Shaping a nanobody against a bacterial antibiotic biosynthesis monooxygenase

How does a binder cover hydrophobic side chains when charged ones, which are costly to take out of water, lie among them? This site on a bacterial antibiotic biosynthesis monooxygenase poses that problem, mixing phenylalanine, alanine, isoleucine and valine with lysine, arginine and glutamate.

Target sequence: MIYGVVSVRVKAGKLREFLELFKSNAITVRQEKGCIQYIPVVDIDVSLPIQALDKNVVTILETWESLAALRDHFATPHMAAYFKKEKDLIEGVSLKMLQEA

Starting nanobody: QVQLVESGGGLVQAGGSLRLSCAASGRTYYILTMGWFRQAPGKEREFVAAIGLFGVGTYYADSVKGRFTISRDNAKNTVYLQMNSLKPEDTAVYYCAAQVSLLLTSDEEEYDYWGQGTQVTVSS

Computed backbone of the complex, before any changes:
């Protein structure tokens, strides 16, 4: 199992457009062999003192069966097209690829 | 948004070696594949080698296979081309190229970013 946590900093005023683009592509991504989870999430304020909140960050939660499945995902035409459209909507991306400890 | 800067070119005798470097800067998080192309005087630009992230491997033109090795330092966003057993036919301007897809291809139209080039001259 490969787990991904991707933090996407979205340009001011572009959040709805980004989520529409992401969700449209996510339909195709979820059909990929070895995709277990692929979902955009946003912060929810539960009033914990240690909680960090960032209204302009969308977090992507990903789960892949294997490293091979993840590599195949990055080689798909729909991801190449997605990245070219995404670049105009975001300010930055932070990526963590993780395995169970 | 992405800048590619080549270095390491120069003059070398046939049979010699050179190591080219290409440093990527700017918004490099989209860069999944990097490669090298070359253009000799009076010829079309041709593919040399490519390397992808995530261990997808390398791809070489037949004319350089076994003599050239492409490698990558992800921490530095830098790709290298180790060129051994150089021949006069390897004389060219070498261009670094990068793409936003993890596709190992010789099709230059798939590469989104290009460097200015570095001259390699192999004398007899």
């Amino acid at each position: 199992m490969i787990y991904g946590v991707v933090s996407v900093r979205v340009k001011a005023g572009k959040l709805r457009e980004f989520l529409e683009l992401f969700k449209s592509n996510a339909i195709t991504v979820r059909q990929e062999k070895g995709c277990i989870q692929y979902i955009p999430v946003v912060d929810i304020d539960v009033s914990l003192p240690i909680q960090a909140l960032d209204k302009n960050v969308v977090t992507i939660l990903e789960t892949w069966e294997s490293l091979a499945a993840l590599r195949d995902h990055f080689a798909t035409p729909h991801m190449a097209a997605y990245f070219k459209k995404e670049k105009d909507l975001i300010e930055g991306v932070s990526l963590k690829m993780l395995q169970e400890a | 948004q992405v800048q590619l800067v080549e270095s390491g070119g120069g003059l070398v005798q046939a049979g010699g070696s050179l190591r080219l470097s290409c440093a990527a800067s700017g918004r490099t998080y989209y860069i999944l594949t990097m490669g090298w192309f070359r253009q000799a005087p009076g010829k079309e630009r041709e593919f040399v080698a490519a390397i992808g992230l995530f261990g997808v491997g390398t791809y070489y033109a037949d004319s350089v296979k076994g003599r050239f090795t492409i490698s990558r330092d992800n921490a530095k966003n830098t790709v290298y081309l180790q060129m051994n057993s150089l021949k006069p036919e390897d004389t060219a301007v070498y261009y670094c190229a990068a793409q936003v897809s993890l596709l190992l291809t010789s099709d230059e139209e798939e590469y989104d970013y290009w460097g200015q080039g570095t001259q390699v001259t192999v004398s007899s």

Every structure here is computed, and every outcome is inferred from those models without any measurement. Numbering runs sequentially along each chain and follows no antibody scheme. The starting nanobody, our first running best, has no reliably predicted position on the target.

1. What does F54L do in CDR2, where Phe54 has no contacts that can be assigned? The modelled interface improves, and the variant becomes the running best. Leu54 rests against target Arg71 and Phe74, and its backbone hydrogen-bonds to Arg71. The smaller side chain may fit this helical surface more easily.

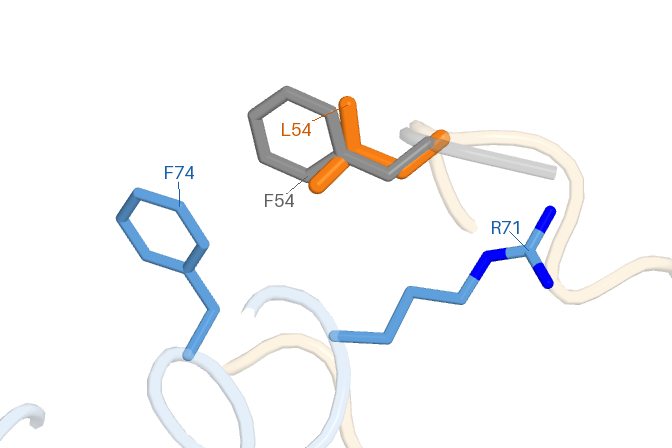
F54L beside target Arg71 and Phe74, with the old side chain gray, the new one orange and target residues blue. In every panel, a dashed line is a polar contact in that particular model; the description keeps to bonds found in a majority of the models.

2. How does Y29I/L102D/Y113W fare? Tyr29 in CDR1 contacts target Ile90 and Val93. In CDR3, Leu102 covers target Arg71, Phe74 and Ala75, sharing a backbone hydrogen bond with Phe74, while Tyr113 grazes target Lys87. Binding is predicted to weaken sharply, leaving no dependable pose. Burying aspartate in leucine's place is a plausible cost, though no swap is isolated.

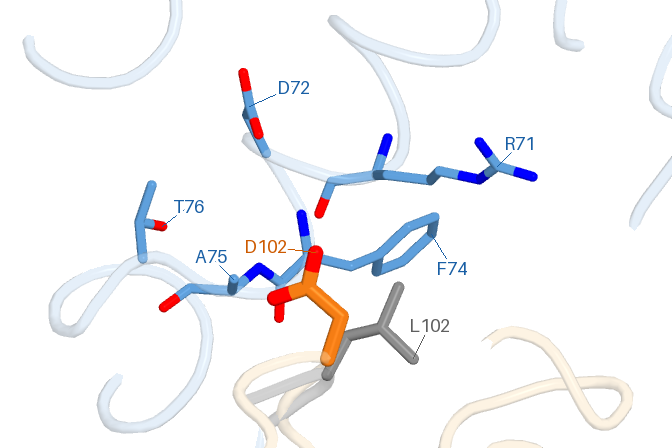
L102D overlaid on the earlier pose, near target Arg71, Phe74 and Ala75.

3. What about Y29F alone, which removes the hydroxyl from the ring lying against target Ile90 and Val93? The modelled interface deteriorates badly, and the nanobody cannot be placed with confidence. Tyr29's contacts do not explain so large a loss.

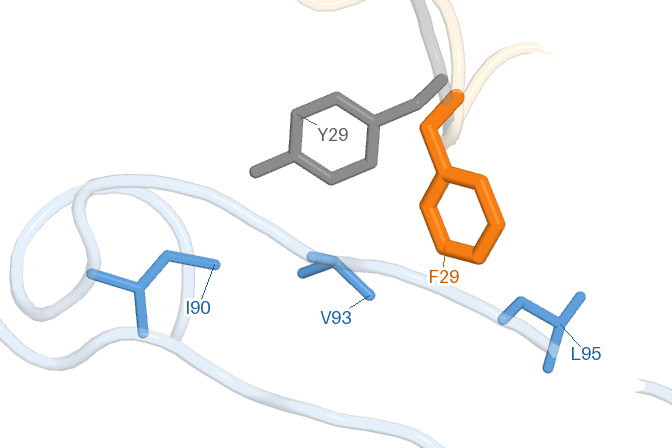
Y29F with target Ile90, Val93 and Leu95.

4. What follows from L54F/V100S/D112T? Leu54 meets target Arg71 and Phe74; in CDR3, Val100 sits against target Ala80, Phe83 and Lys84, and Asp112 forms a salt bridge with Lys84. The set is predicted to destabilize the complex greatly. No convincing pose remains, perhaps because undoing step 1 compounds the loss of a hydrophobic side chain and a charge pair.

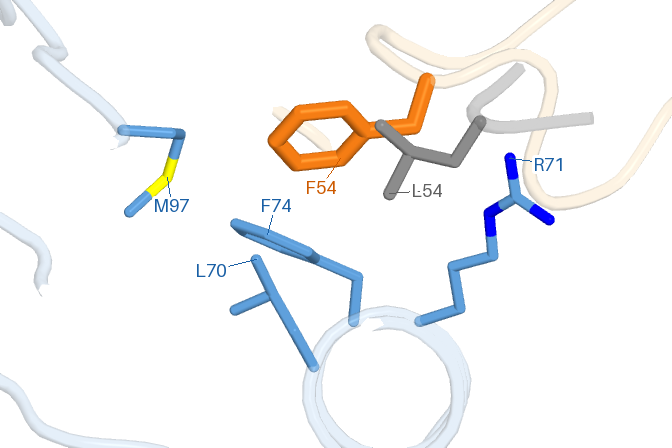
L54F among target Leu70, Arg71, Phe74 and Met97.

5. Does L32A/L103M help or hurt, given that Leu32 in CDR1 leans on target Phe74 and Leu103 in CDR3 only brushes target Ala75? It is expected to hurt severely, and placement becomes uncertain. Alanine may be too short to cover Phe74, although methionine could share the blame.

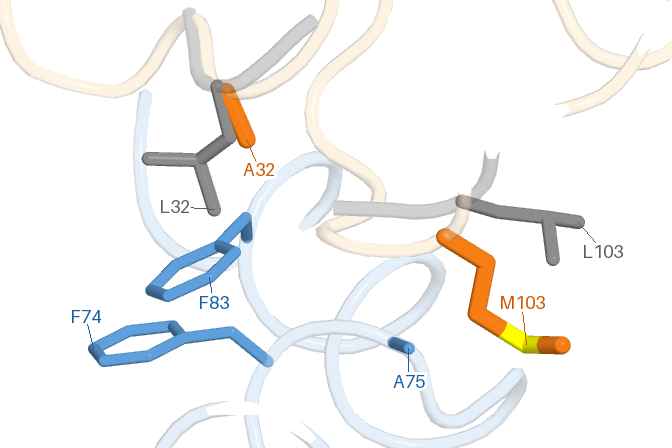
L32A/L103M overlaid on the earlier pose, with target Phe74, Ala75 and Phe83.

6. How does CDR1 take R27T/Y29F/L32I? Arg27 hydrogen-bonds to the target backbone at Lys87 and Ile90, touches Glu91 and lies near the like charge of Lys11. Binder Tyr29 meets target Ile90 and Val93, and Leu32 meets target Phe74. These swaps are expected to reduce affinity steeply, with no trustworthy pose. Y29F did that alone, so the other two cannot be judged.

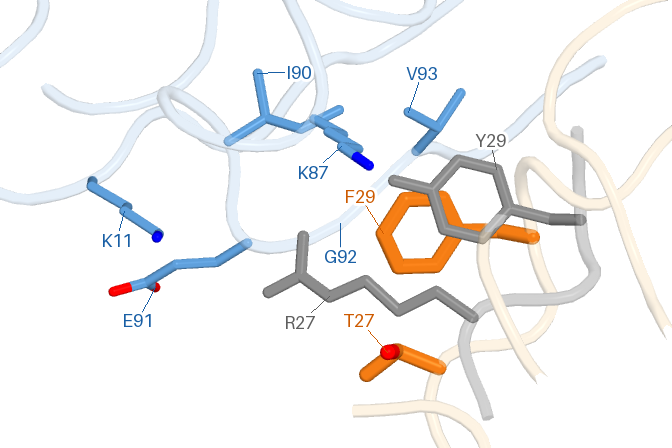
Y29F and R27T near target Lys11, Lys87, Ile90 and Val93.

7. What comes of Y30D/D112K, where Tyr30 in CDR1 lies against target Phe83 and Lys87, and Asp112 pairs with target Lys84? Predicted binding weakens greatly, and no reliable arrangement emerges. Aspartate may cover Phe83 poorly, and lysine at 112 could turn attraction into repulsion.

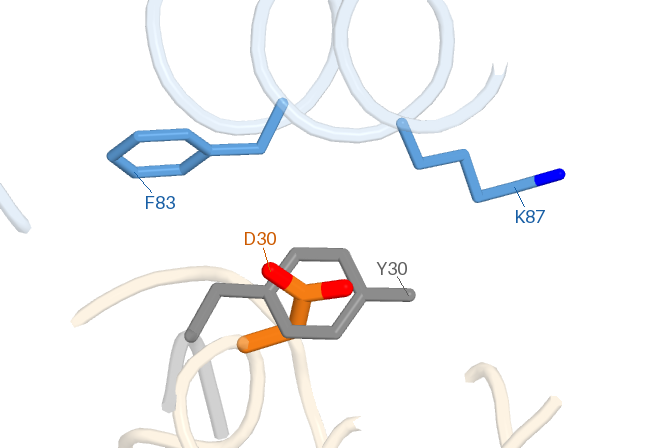
Y30D overlaid on the earlier pose, beside target Phe83 and Lys87.

8. What does Y29F/Y30R/L103K do? Tyr29 contacts target Ile90 and Val93, Tyr30 contacts target Phe83 and Lys87, and Leu103 skims target Ala75. The combination is predicted to strengthen binding, and all three swaps join the running best. Phe29 and Lys103 keep their predecessors' contacts, while Arg30 lies along target Phe83 and Val93 and forms a salt bridge with Glu86. Arginine's hydrocarbon stem and charged tip plausibly suit this mixed patch, though its share is not isolated. Given step 3, the effect of Y29F evidently depends on the accompanying residues.

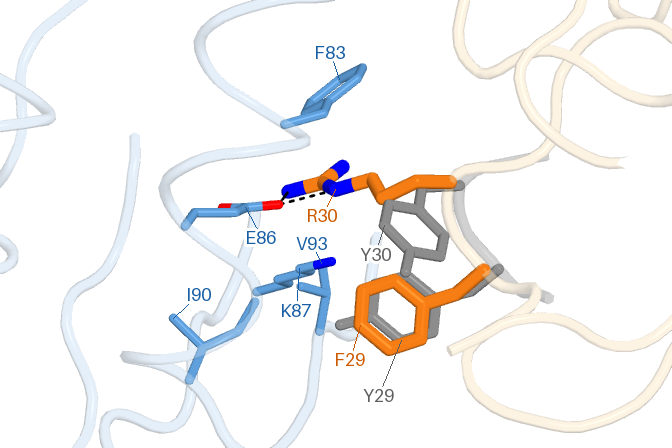
Y30R and Y29F with target Phe83, Glu86, Ile90 and Val93.

9. How does CDR2 respond to L54V/V56Q, with Leu54 against target Arg71 and Phe74 and Val56 just reaching Arg71? A large deterioration of the modelled interface follows, and the pose becomes unreliable. Valine may lack leucine's reach, or polar glutamine may be unsuitable at 56.

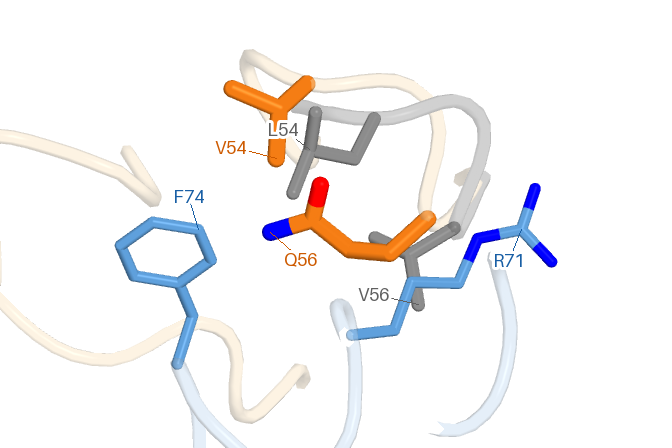
L54V/V56Q overlaid on the earlier pose, near target Arg71 and Phe74.

10. And L54F/G55Q, which replaces the same leucine along with Gly55, a marginal neighbor of target Arg71? This pair is expected to reduce affinity. Both new residues keep the old contacts, including the backbone hydrogen bond, so the contacts leave the loss unexplained.

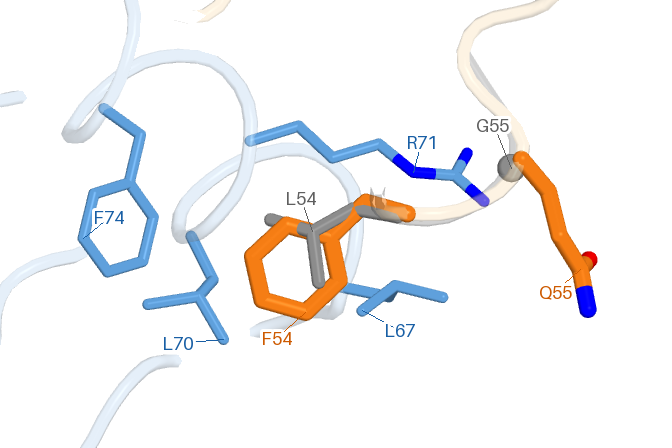
L54F/G55Q beside target Leu67, Leu70, Arg71 and Phe74.

11. What happens with G55D/D112L, when Gly55 grazes target Arg71 and Asp112 holds the salt bridge to target Lys84? The swaps are predicted to stabilize the complex, and both are carried forward. Asp55 still makes only glancing contact with Arg71, while Leu112 rests on Lys84. Covering lysine's hydrocarbon stem may be worth more than an exposed charge pair, but Asp55 could also contribute through longer-range attraction to Arg71.

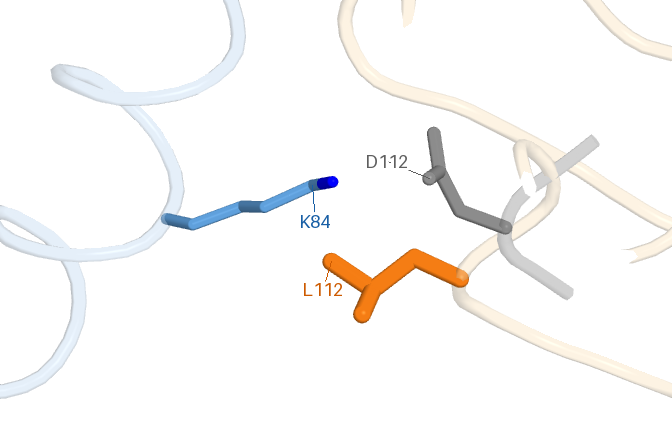
D112L beside target Lys84.

12. What is the effect of R27Y/F29G? Arg27 hydrogen-bonds to the target backbone at Lys87 and Ile90 while sitting near Lys11, and binder Phe29 now spans target Ile90 through Val93. The modelled interface deteriorates. Tyr27 settles against target Gly92 and Val93, and Gly29 makes no lasting contact. Relieving repulsion from Lys11 apparently fails to repay the lost hydrogen bonds and Phe29 ring.

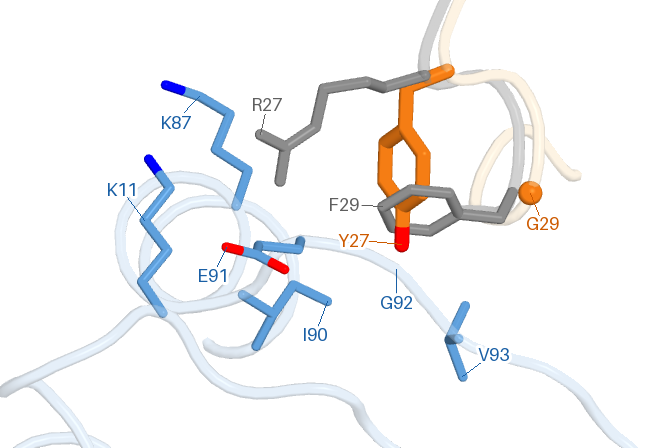
R27Y/F29G with target Lys11, Lys87 and Ile90 through Val93.

13. Where does L54F/Q99R/V100F lead? Leu54 contacts target Arg71 and Phe74, Gln99 in CDR3 has no consistent partner, and Val100 contacts target Ala80, Phe83 and Lys84. The trio is expected to hurt. Arg99 finds no partner either, Phe100 loses Ala80, and Phe54 lacks the backbone hydrogen bond. Binder Leu112 gains contact with target Lys87, but Arg27 loses its bond to that residue's backbone. The missing hydrogen bonds may contribute.

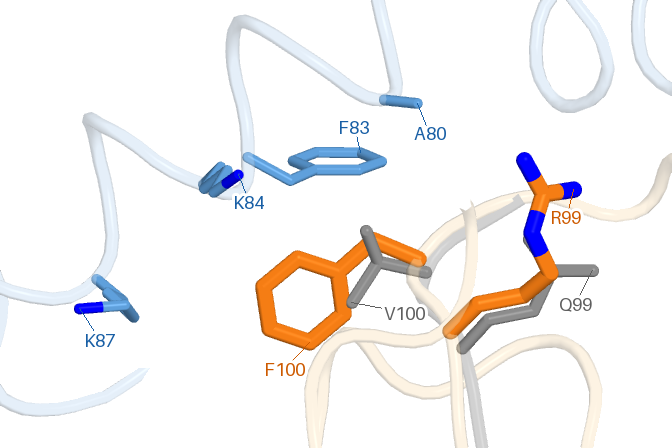
V100F and Q99R near target Ala80, Phe83, Lys84 and Lys87.

14. How does L54F/V100F compare with the running best, altering the same two helix contacts while leaving Gln99? It is predicted to weaken binding. Phe54 touches target Arg71 and Phe74 without the hydrogen bond, and Phe100 trades target Ala80 for Lys87. A loss therefore does not require Q99R.

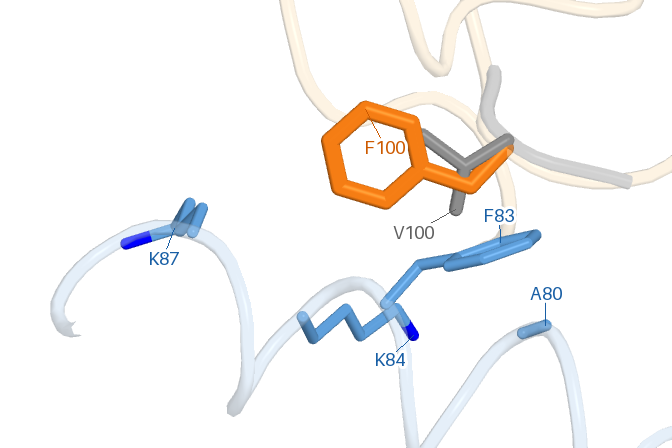
V100F with target Ala80, Phe83, Lys84 and Lys87.

15. What does L54F do by itself, where leucine meets target Arg71 and Phe74? The swap is predicted to destabilize the complex. Yet Phe54 keeps those contacts and the hydrogen bond, and adds target Leu67 and Leu70. Wider contact need not mean better fit: the rigid ring may sit awkwardly, which could also account for steps 10, 13 and 14.

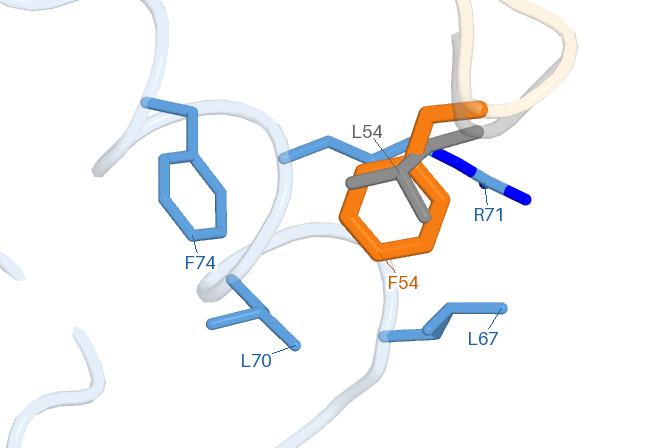
L54F among target Leu67, Leu70, Arg71 and Phe74.

16. And V100F by itself, where valine meets target Ala80, Phe83 and Lys84? Expected affinity is essentially unchanged, and the running best keeps valine. Phe100 retains Phe83 and Lys84 and exchanges Ala80 for Lys87, apparently an even trade. This points to L54F as the liability in step 14.

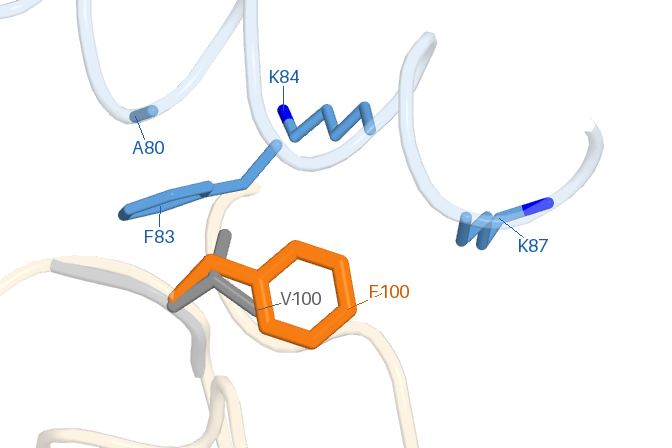
V100F beside target Ala80, Phe83, Lys84 and Lys87.

The best design overall comes from step 11 and carries Y29F/Y30R/F54L/G55D/L103K/D112L. Its modelled interface is greatly improved over the start and is predicted with moderate confidence.

Final nanobody: QVQLVESGGGLVQAGGSLRLSCAASGRTFRILTMGWFRQAPGKEREFVAAIGLLDVGTYYADSVKGRFTISRDNAKNTVYLQMNSLKPEDTAVYYCAAQVSLKLTSDEEEYLYWGQGTQVTVSS

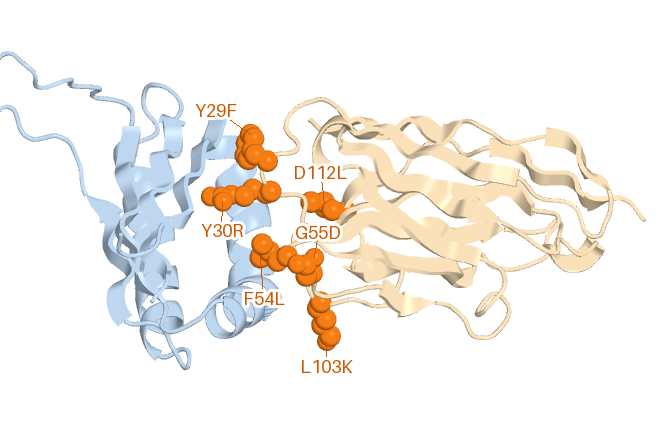
The final complex, with the target pale blue, the binder pale orange and side chains that differ from the start as orange spheres.

The predictions favor hydrophobic cover for the target's helical surface: binder Leu32, Leu54 and Leu102 around target Phe74, valine or phenylalanine at 100 against target Phe83, and Leu112 on target Lys84. Leucine's advantage over phenylalanine at 54 is the best-supported preference, since single swaps test it in both directions. In CDR1, the favored design has Arg27 bonding to the target backbone, an aromatic ring at 29 over target Ile90 and Val93, and Arg30 pairing with target Glu86. Arg30 and Leu112 each arrive with other swaps, so their individual value remains an inference.

The predictions disfavor phenylalanine at 54, and Y29F made alone beside Tyr30. On the weaker evidence of combined swaps, they also argue against shrinking positions 29, 32 or 54, putting aspartate at 30 or 102 or serine at 100, and setting a lysine at 112 opposite target Lys84.